# Fitting a minibinder to Pyrodictium HypA

This site on the hydrogenase maturation factor HypA from Pyrodictium poses a mixed chemical problem. An exposed strand edge offers backbone hydrogen bonds, while nearby helices present hydrophobic patches bordered by charges. A binder has to cover the patches without stranding the polar groups. All structures and binding outcomes here are computational estimates, and none has been measured.

Target sequence: MHEWALIRAIIAEVEEVVKKGYKVDEVTVYLGELQNVDKSVMEAYLNEAIPQIAPGAQVRYETEPARFRCRVCGREWGLDAVELDEATREAIHFVPEAVYSFVRCPFCGSRDYEITQGRGVRLALVTSRRQEETGETR

Starting binder, 93 residues: QRVAKFVEVTDDNGREYIEFDIEVSPEERIRAFAETLSKSERREYKKKFQRIRNRIKRLVRESNNDNQEWVLKAVDDVFDTFIKLLDEPDEEQ

Predicted starting complex, target first:
């Protein structure tokens, strides 16, 4: 459901780059762990849609882990350092601020920390041949 | 417009890199989703979002933490927005 908004946004960004005259050779989609999206749904639609707008482009998918940094003790951790049930993961997905109700720094117990990575979706495009005014001869 | 990041290319093809974050506001996500729904589907999702909101608020209250009130407000702000967008009329009387 919410994957559709992200899928449309990704397609629109790739289309805009192509429309500006770039040849897109690779698209890497970094899915933030806090987004809690169905990776296989994303892959199924983007693998079909992206080659139609950027012929020959390879599409890659990476999960970007969630990372946190405690403001009290300075230590960093990820979601793998805490046990969360599925209902709690769903709550964090809908309202990221809810993480502060369920997760404490596993080292000092503080709720005073920041999310440093894995909140959203990143897109990285490898492009080439921004200009093609060098004509062919012959 | 978007911030484009060019990375020096290591091969002979002159390849350039463009990186950016995809920013889709919660409002844009729900509006795009709602546009795919019939009136009856919108009513079903409105009920579903109310149930999810109530479940999340229960989980927050059961967590026994000192900062419940601002988290509960954040939950209500998010779900009030979702439900408001599902209630928007579709222009047909």
């Amino acid at each position: 459901m919410h994957e559709w908004a992200l899928i449309r946004a990704i397609i629109a960004e790739v289309e805009e780059v192509v429309k500006k005259g770039y040849k897109v050779d690779e698209v890497t989609v970094y899915l933030g762990e806090l987004q809690n999206v169905d990776k296989s749904v994303m892959e199924a639609y983007l693998n079909e849609a992206i080659p139609q707008i950027a012929p020959g482009a390879q599409v890659r998918y990476e999960t970007e882990p969630a990372r946190f940094r405690c403001r009290v003790c300075g230590r960093e951790w990820g979601l793998d350092a805490v046990e969360l049930d599925e209902a709690t993961r769903e709550a964090i997905h809908f309202v990221p601020e809810a993480v502060y109700s369920f997760v404490r720094c596993p080292f000092c117990g503080s709720r005073d920390y920041e999310i440093t990575q894995g909140r959203g979706v990143r897109l990285a495009l490898v492009t080439s041949r921004r200009q093609e005014e060098t004509g062919e001869t012959r | 417009q978007r911030v484009a990041k060019f990375v020096e290319v290591t091969d002979d093809n002159g390849r350039e890199y463009i990186e950016f974050d995809i920013e889709v506001s919660p409002e844009e996500r729900i509006r795009a989703f709602a546009e795919t729904l019939s009136k009856s589907e919108r009513r079903e999702y409105k009920k579903k979002f109310q149930r999810i909101r109530n479940r999340i608020k229960r989980l927050v209250r059961e967590s026994n933490n000192d900062n419940q009130e601002w988290v509960l407000k954040a939950v209500d702000d998010v779900f009030d927005t979702f439900i408001k967008l599902l209630d928007e009329p579709d222009e047909e009387q």

Each design makes several swaps in the template, the best binder so far, and is compared with it. Residues belong to the binder unless marked as the target's.

## R2->L and F20->D

Loop residue R2 forms a salt bridge with target E13. F20, on the pairing strand, lies against target E13, L123 and L125.

Predicted affinity is about the same, so the template stays. L2 meets target V17, while D20 keeps the backbone pairing but sits near the like charge of target E13. Both old side chains appear replaceable.

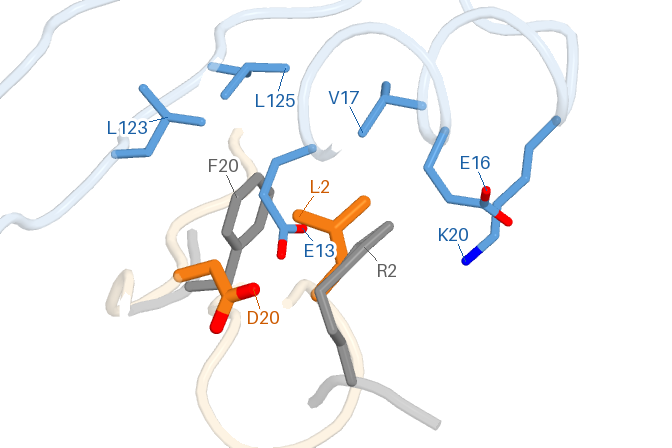
R2->L and F20->D near target E13, V17, L123 and L125, with old side chains gray, new ones orange and target residues blue. Throughout, dashed lines are the polar contacts of just the one model drawn; only those that persist from model to model count as bonds in the text.

## F20->A, D21->Y and T36->R

F20 pairs with the backbone of target L123, its neighbor D21 grazes target V121 and R122, and loop residue T36 has no stable contact.

Predicted affinity is higher, and this becomes the template. A20 retains the pairing, Y21 rests on target R122, and R36 reaches target W4. Both new contacts put arginine against an aromatic ring, which may help, though neither is tested alone.

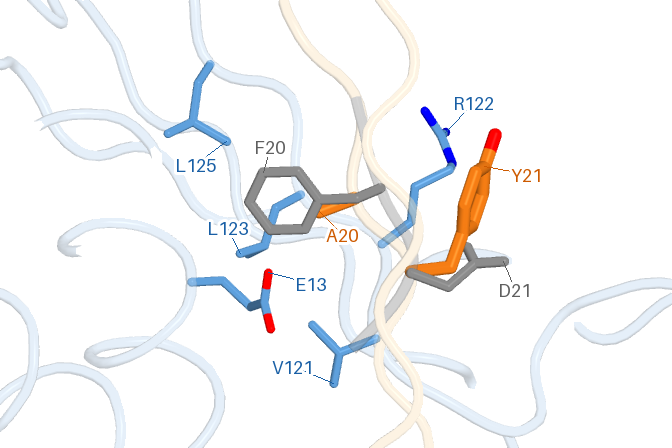
F20->A and D21->Y beside target E13, R122, L123 and L125.

## R15->H, I22->F and F33->L

On the strand, R15 bridges to target E26, and I22 nestles among target A9, I10, E13 and L123. F33, in the first helix, touches target M1.

Predicted binding hardly moves, and the swaps are dropped. H15 loses the bridge and L33 leaves target M1. F22 occupies much the same pocket, which apparently accommodates a nonpolar ring.

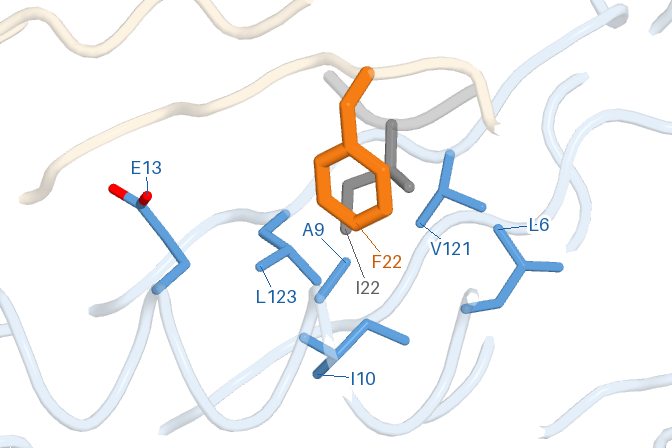
I22->F among target A9, I10, V121 and L123.

## E8->K, R29->K and F49->I

E8, on the first strand, hydrogen-bonds to target Y22, as helical R29 does to target Q35 and H93. F49, in the second helix, leans on target F94.

The template stays, with predicted affinity essentially unchanged. K29 keeps the bond to target Q35, while K8 and I49 largely disengage, suggesting that the lost contacts contribute little here.

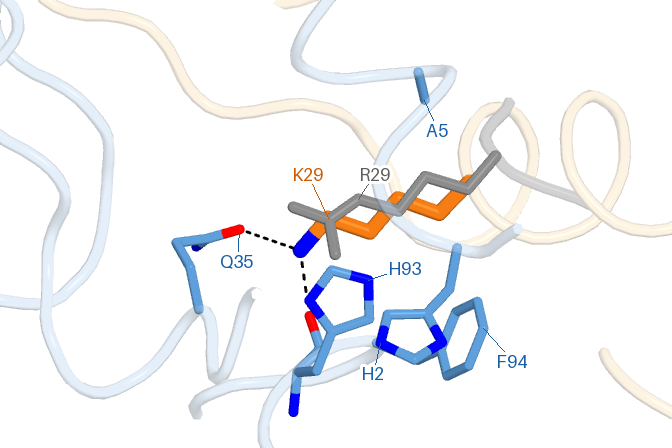
R29->K near target Q35 and H93.

## Y17->H and Q68->E

Strand residue Y17 covers target V126. Q68, in the third helix, hydrogen-bonds to target Y100 and S101.

No clear change in binding is predicted, and neither swap is kept. H17 still covers the valine, so a smaller ring seems sufficient. E68 loses its contacts at no evident cost.

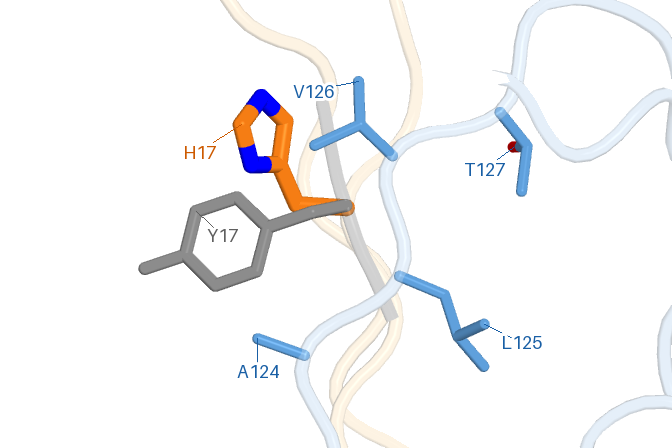
Y17->H against target V126.

## E19->I and I22->Y

Strand residue E19 forms a salt bridge with target R122, and I22 fills the pocket by target I10 and L123.

The pair is predicted to diminish binding and is discarded. The model finds no reliable pose, so new contacts cannot be read. Since phenylalanine was tolerated at 22, burying tyrosine's hydroxyl is a plausible cost, but E19->I may contribute.

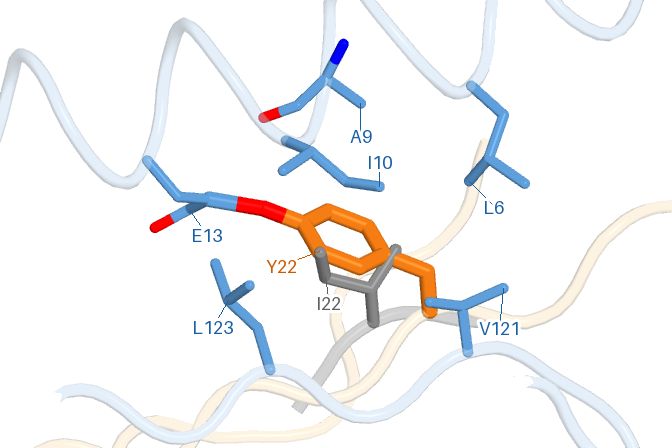
I22->Y with target A9, I10, E13 and L123.

## E8->A, I18->L, R29->I and F33->Y

E8 and R29 hydrogen-bond to the target, F33 touches target M1, and strand residue I18 contacts target V17, Y22 and T127.

Predicted affinity is lower, so the template stands. A8 disengages, L18 keeps only target V17 and its backbone pairing, I29 meets target H2, and Y33 adds target W4. E16 also loses its backbone pairing with target T127. The strand's end may be loosening, but no single swap can be blamed.

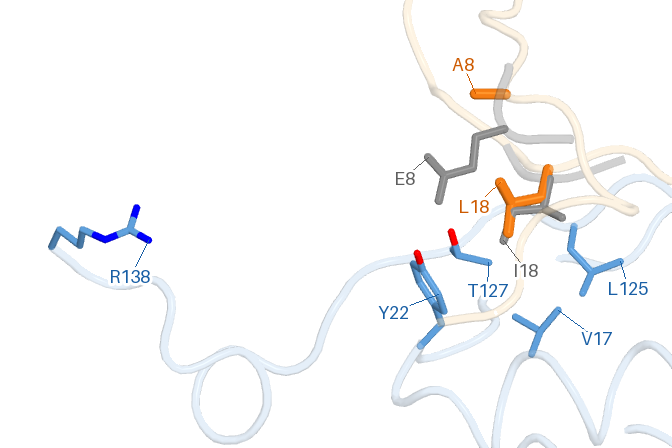
E8->A and I18->L near target V17, Y22 and T127.

## E16->K and E19->G

These strand glutamates form salt bridges, E16 with target R130 and E19 with target R122.

Predicted affinity holds level, and the template is retained. Both bridges vanish, but K16 still pairs with the backbone of target T127. The bridges seem dispensable, perhaps because water competes for those charges.

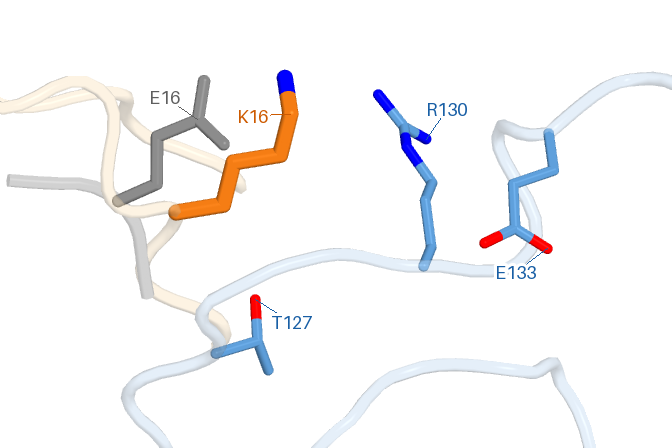
E16->K beside target T127 and R130.

## I18->L and I52->K

I18 lies against target V17, Y22 and T127, while I52, in the second helix, touches target F94.

Together the swaps are predicted to boost binding, and both enter the template. This time L18 preserves all three contacts, so leucine alone is unlikely to explain its earlier showing. K52 stays on target F94 and adds a salt bridge to target E90. Lysine's hydrocarbon stem and charged tip plausibly suit this boundary.

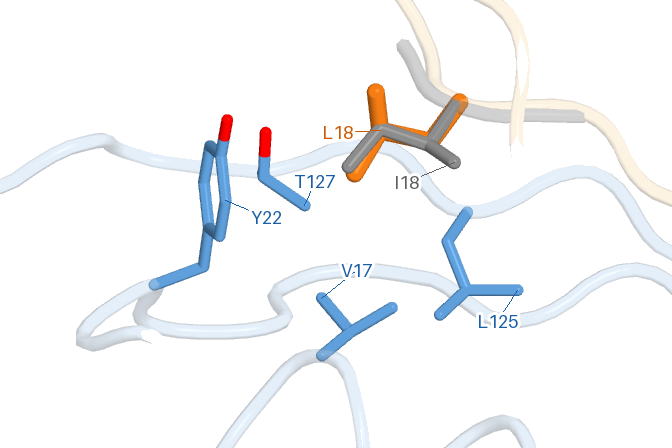
I18->L among target V17, Y22, L125 and T127.

## K5->N, E16->I and V24->P

K5 has no lasting contact, and E16 now only brushes target V126. V24, in the loop after the pairing strand, sits on target A5 and L6.

This design has higher predicted affinity and takes over as template. I16 contacts target Y22 and R129 and pairs with target T127. P24 keeps valine's contacts, and N5 stays free. Isoleucine may steady the strand's end and proline may stiffen the loop.

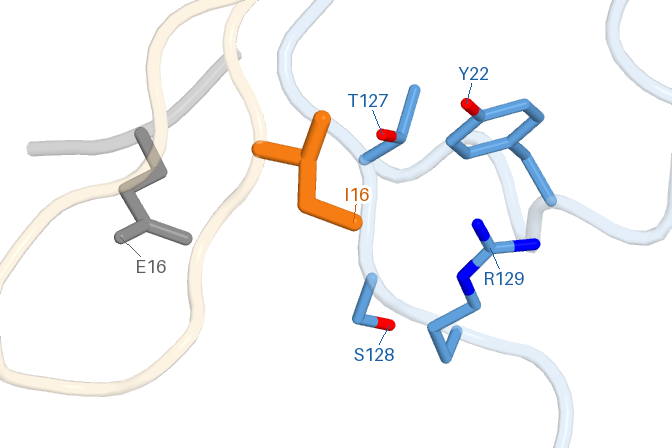
E16->I near target Y22, T127 and R129, with the old binder laid onto the new pose.

## R29->I, S63->A, D66->E and W70->Y

R29 now hydrogen-bonds to the backbone of target H93 and F94. Around the turn between the last two helices, S63 touches target F102, D66 is free, and W70 lies on target E97 and Y100.

The set is predicted to boost binding and is carried forward. I29 settles on target M1 and H2, A63 adds target S101, E66 reaches target R111, and Y70 keeps tryptophan's partners. N65 and N67 gain hydrogen bonds to the target backbone. A closer fit at the turn may matter, especially as I29 also appeared in a design with lower predicted affinity.

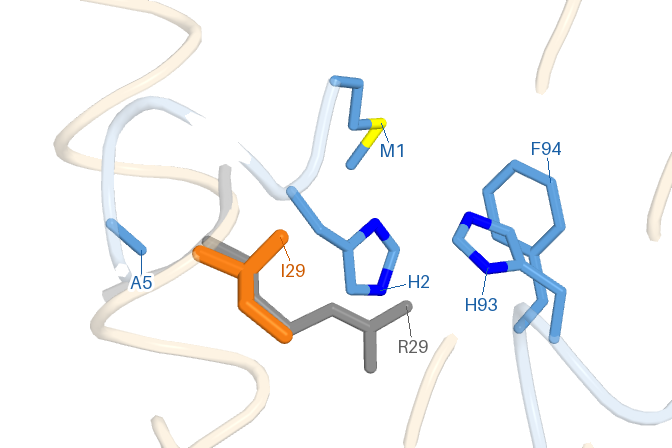
R29->I beside target M1, H2, H93 and F94.

## E19->T, K46->A, D77->N and L85->V

E19 bridges to target R122. The other three residues sit in helices without persistent target contacts.

Predicted affinity is higher, making this the template. T19 only skims target L123 and A124, and the others remain uninvolved. The contacts do not explain the gain, although threonine's preference for strands could play a part.

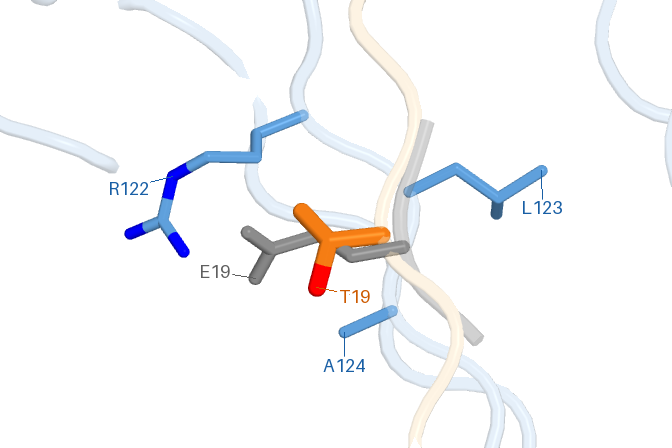
E19->T near target R122, L123 and A124.

## F6->W, T19->E and Y21->R

Loop residue F6 spans target E13, V17, L123 and L125. T19 makes little contact, and Y21 hydrogen-bonds to the backbone of target G120.

Predicted binding is about even, so the template remains. W6 adds a hydrogen bond to target E13, and E19 restores its bridge. R21 bridges to target E64 but approaches positive target R122, so gains and costs may cancel.

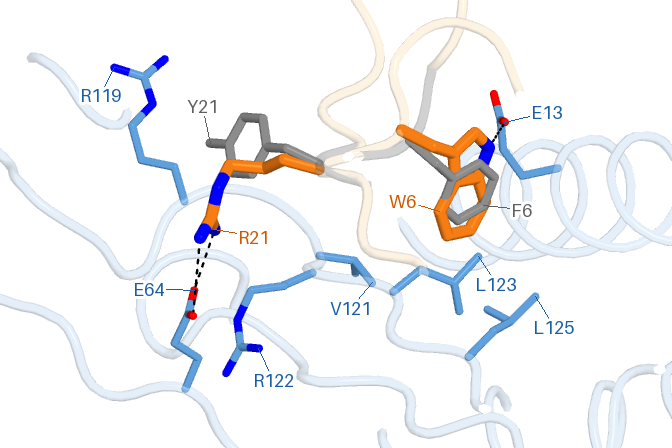
F6->W and Y21->R with target E13, V17, E64 and R122.

## E8->L, Y21->V, E23->M and L59->F

E8 bonds to target Y22, Y21 to target G120, and loop residue E23 bridges to target R119. L59, in the second helix, contacts target A87 and F102.

These swaps are predicted to diminish binding and are not kept. F59 retains its partners, but L8 and V21 hardly reach the target, and M23 touches target R119 without a complementary charge. Losing these polar interactions together is a possible cause.

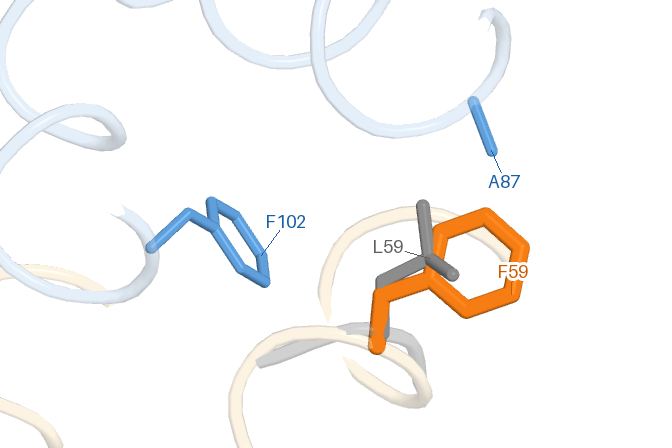
L59->F against target A87 and F102.

## L18->I, E23->P and A32->P

L18 contacts target V17 and Y22, E23 bridges to target R119, and A32, in the first helix, rests on target W4 and A5.

Predicted affinity is lower, leaving the template in place. I18 matches leucine's contacts, P23 loses the bridge, and P32 keeps only target W4. The missing bridge and proline's tendency to disrupt helices are both suspects.

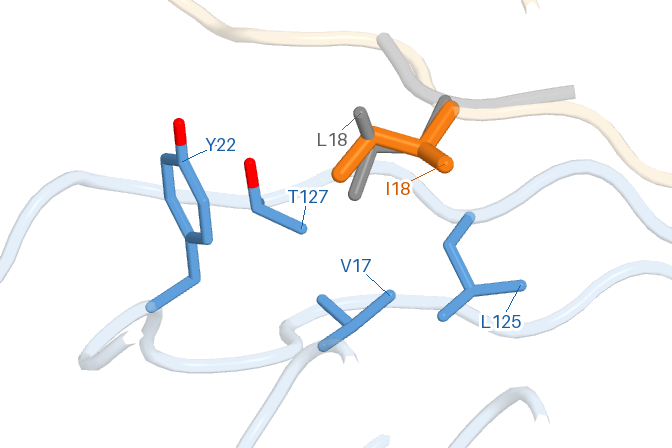
L18->I beside target V17, Y22 and L125.

## E8->N and E28->R

E8 hydrogen-bonds to target Y22, and E28, in the first helix, just brushes target A5.

Predicted affinity is little changed, and the template stays. N8 loses the bond, and R28 remains peripheral. As with K8, the result suggests that this hydrogen bond is optional.

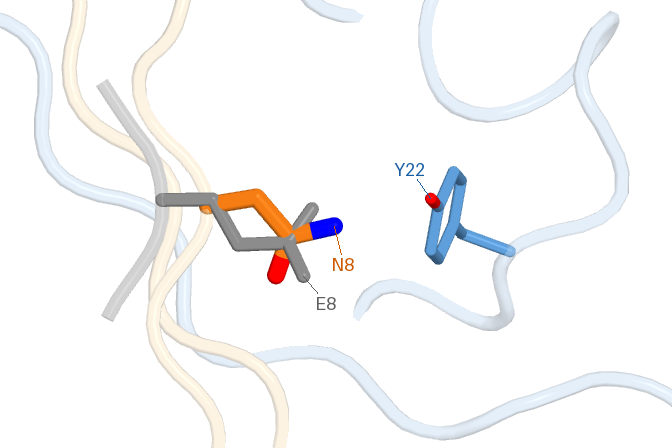
E8->N near target Y22.

## The final binder and what the predictions favor

The best design is the template completed by E19->T, K46->A, D77->N and L85->V. Its modelled interface is confident, and its predicted affinity is far higher than the starting binder's.

Final sequence: QRVANFVEVTDDNGRIYLTAYIEPSPEEIIRAFAERLSKSERREYAKKFQRKRNRIKRLVREANNENQEYVLKAVDNVFDTFIKVLDEPDEEQ

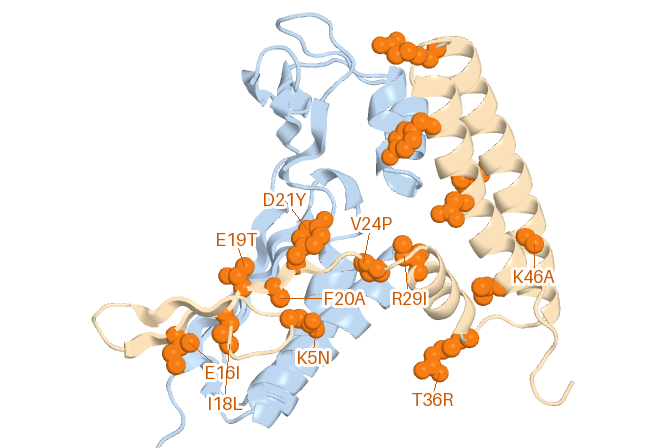
The final complex, with the target pale blue, the binder pale orange and side chains that differ from the start as orange spheres.

The predictions favor a strand whose positions 16, 18, 20 and 22 pair with target T127, L125, L123 and V121. Aliphatic side chains suit 16, 18 and 22, and alanine suffices at 20. An aromatic ring at 6 covers the neighboring patch around target V17.

On the helices, the favored design places I29 and F33 on target M1, and F49, F79 and F82 around target F94. L59, V60 and A63 cover target F102, and Y70 lies on target Y100. Many of these contacts were never varied. Complementary charges suit the margins, with K52 facing target E90 and E23 facing target R119, whereas the salt bridges at 15, 16 and 19 appear optional.

The predictions argue against tyrosine at 22, proline at helical position 32 and removing the acid at 23. Each caution is tentative, because those swaps always came with others.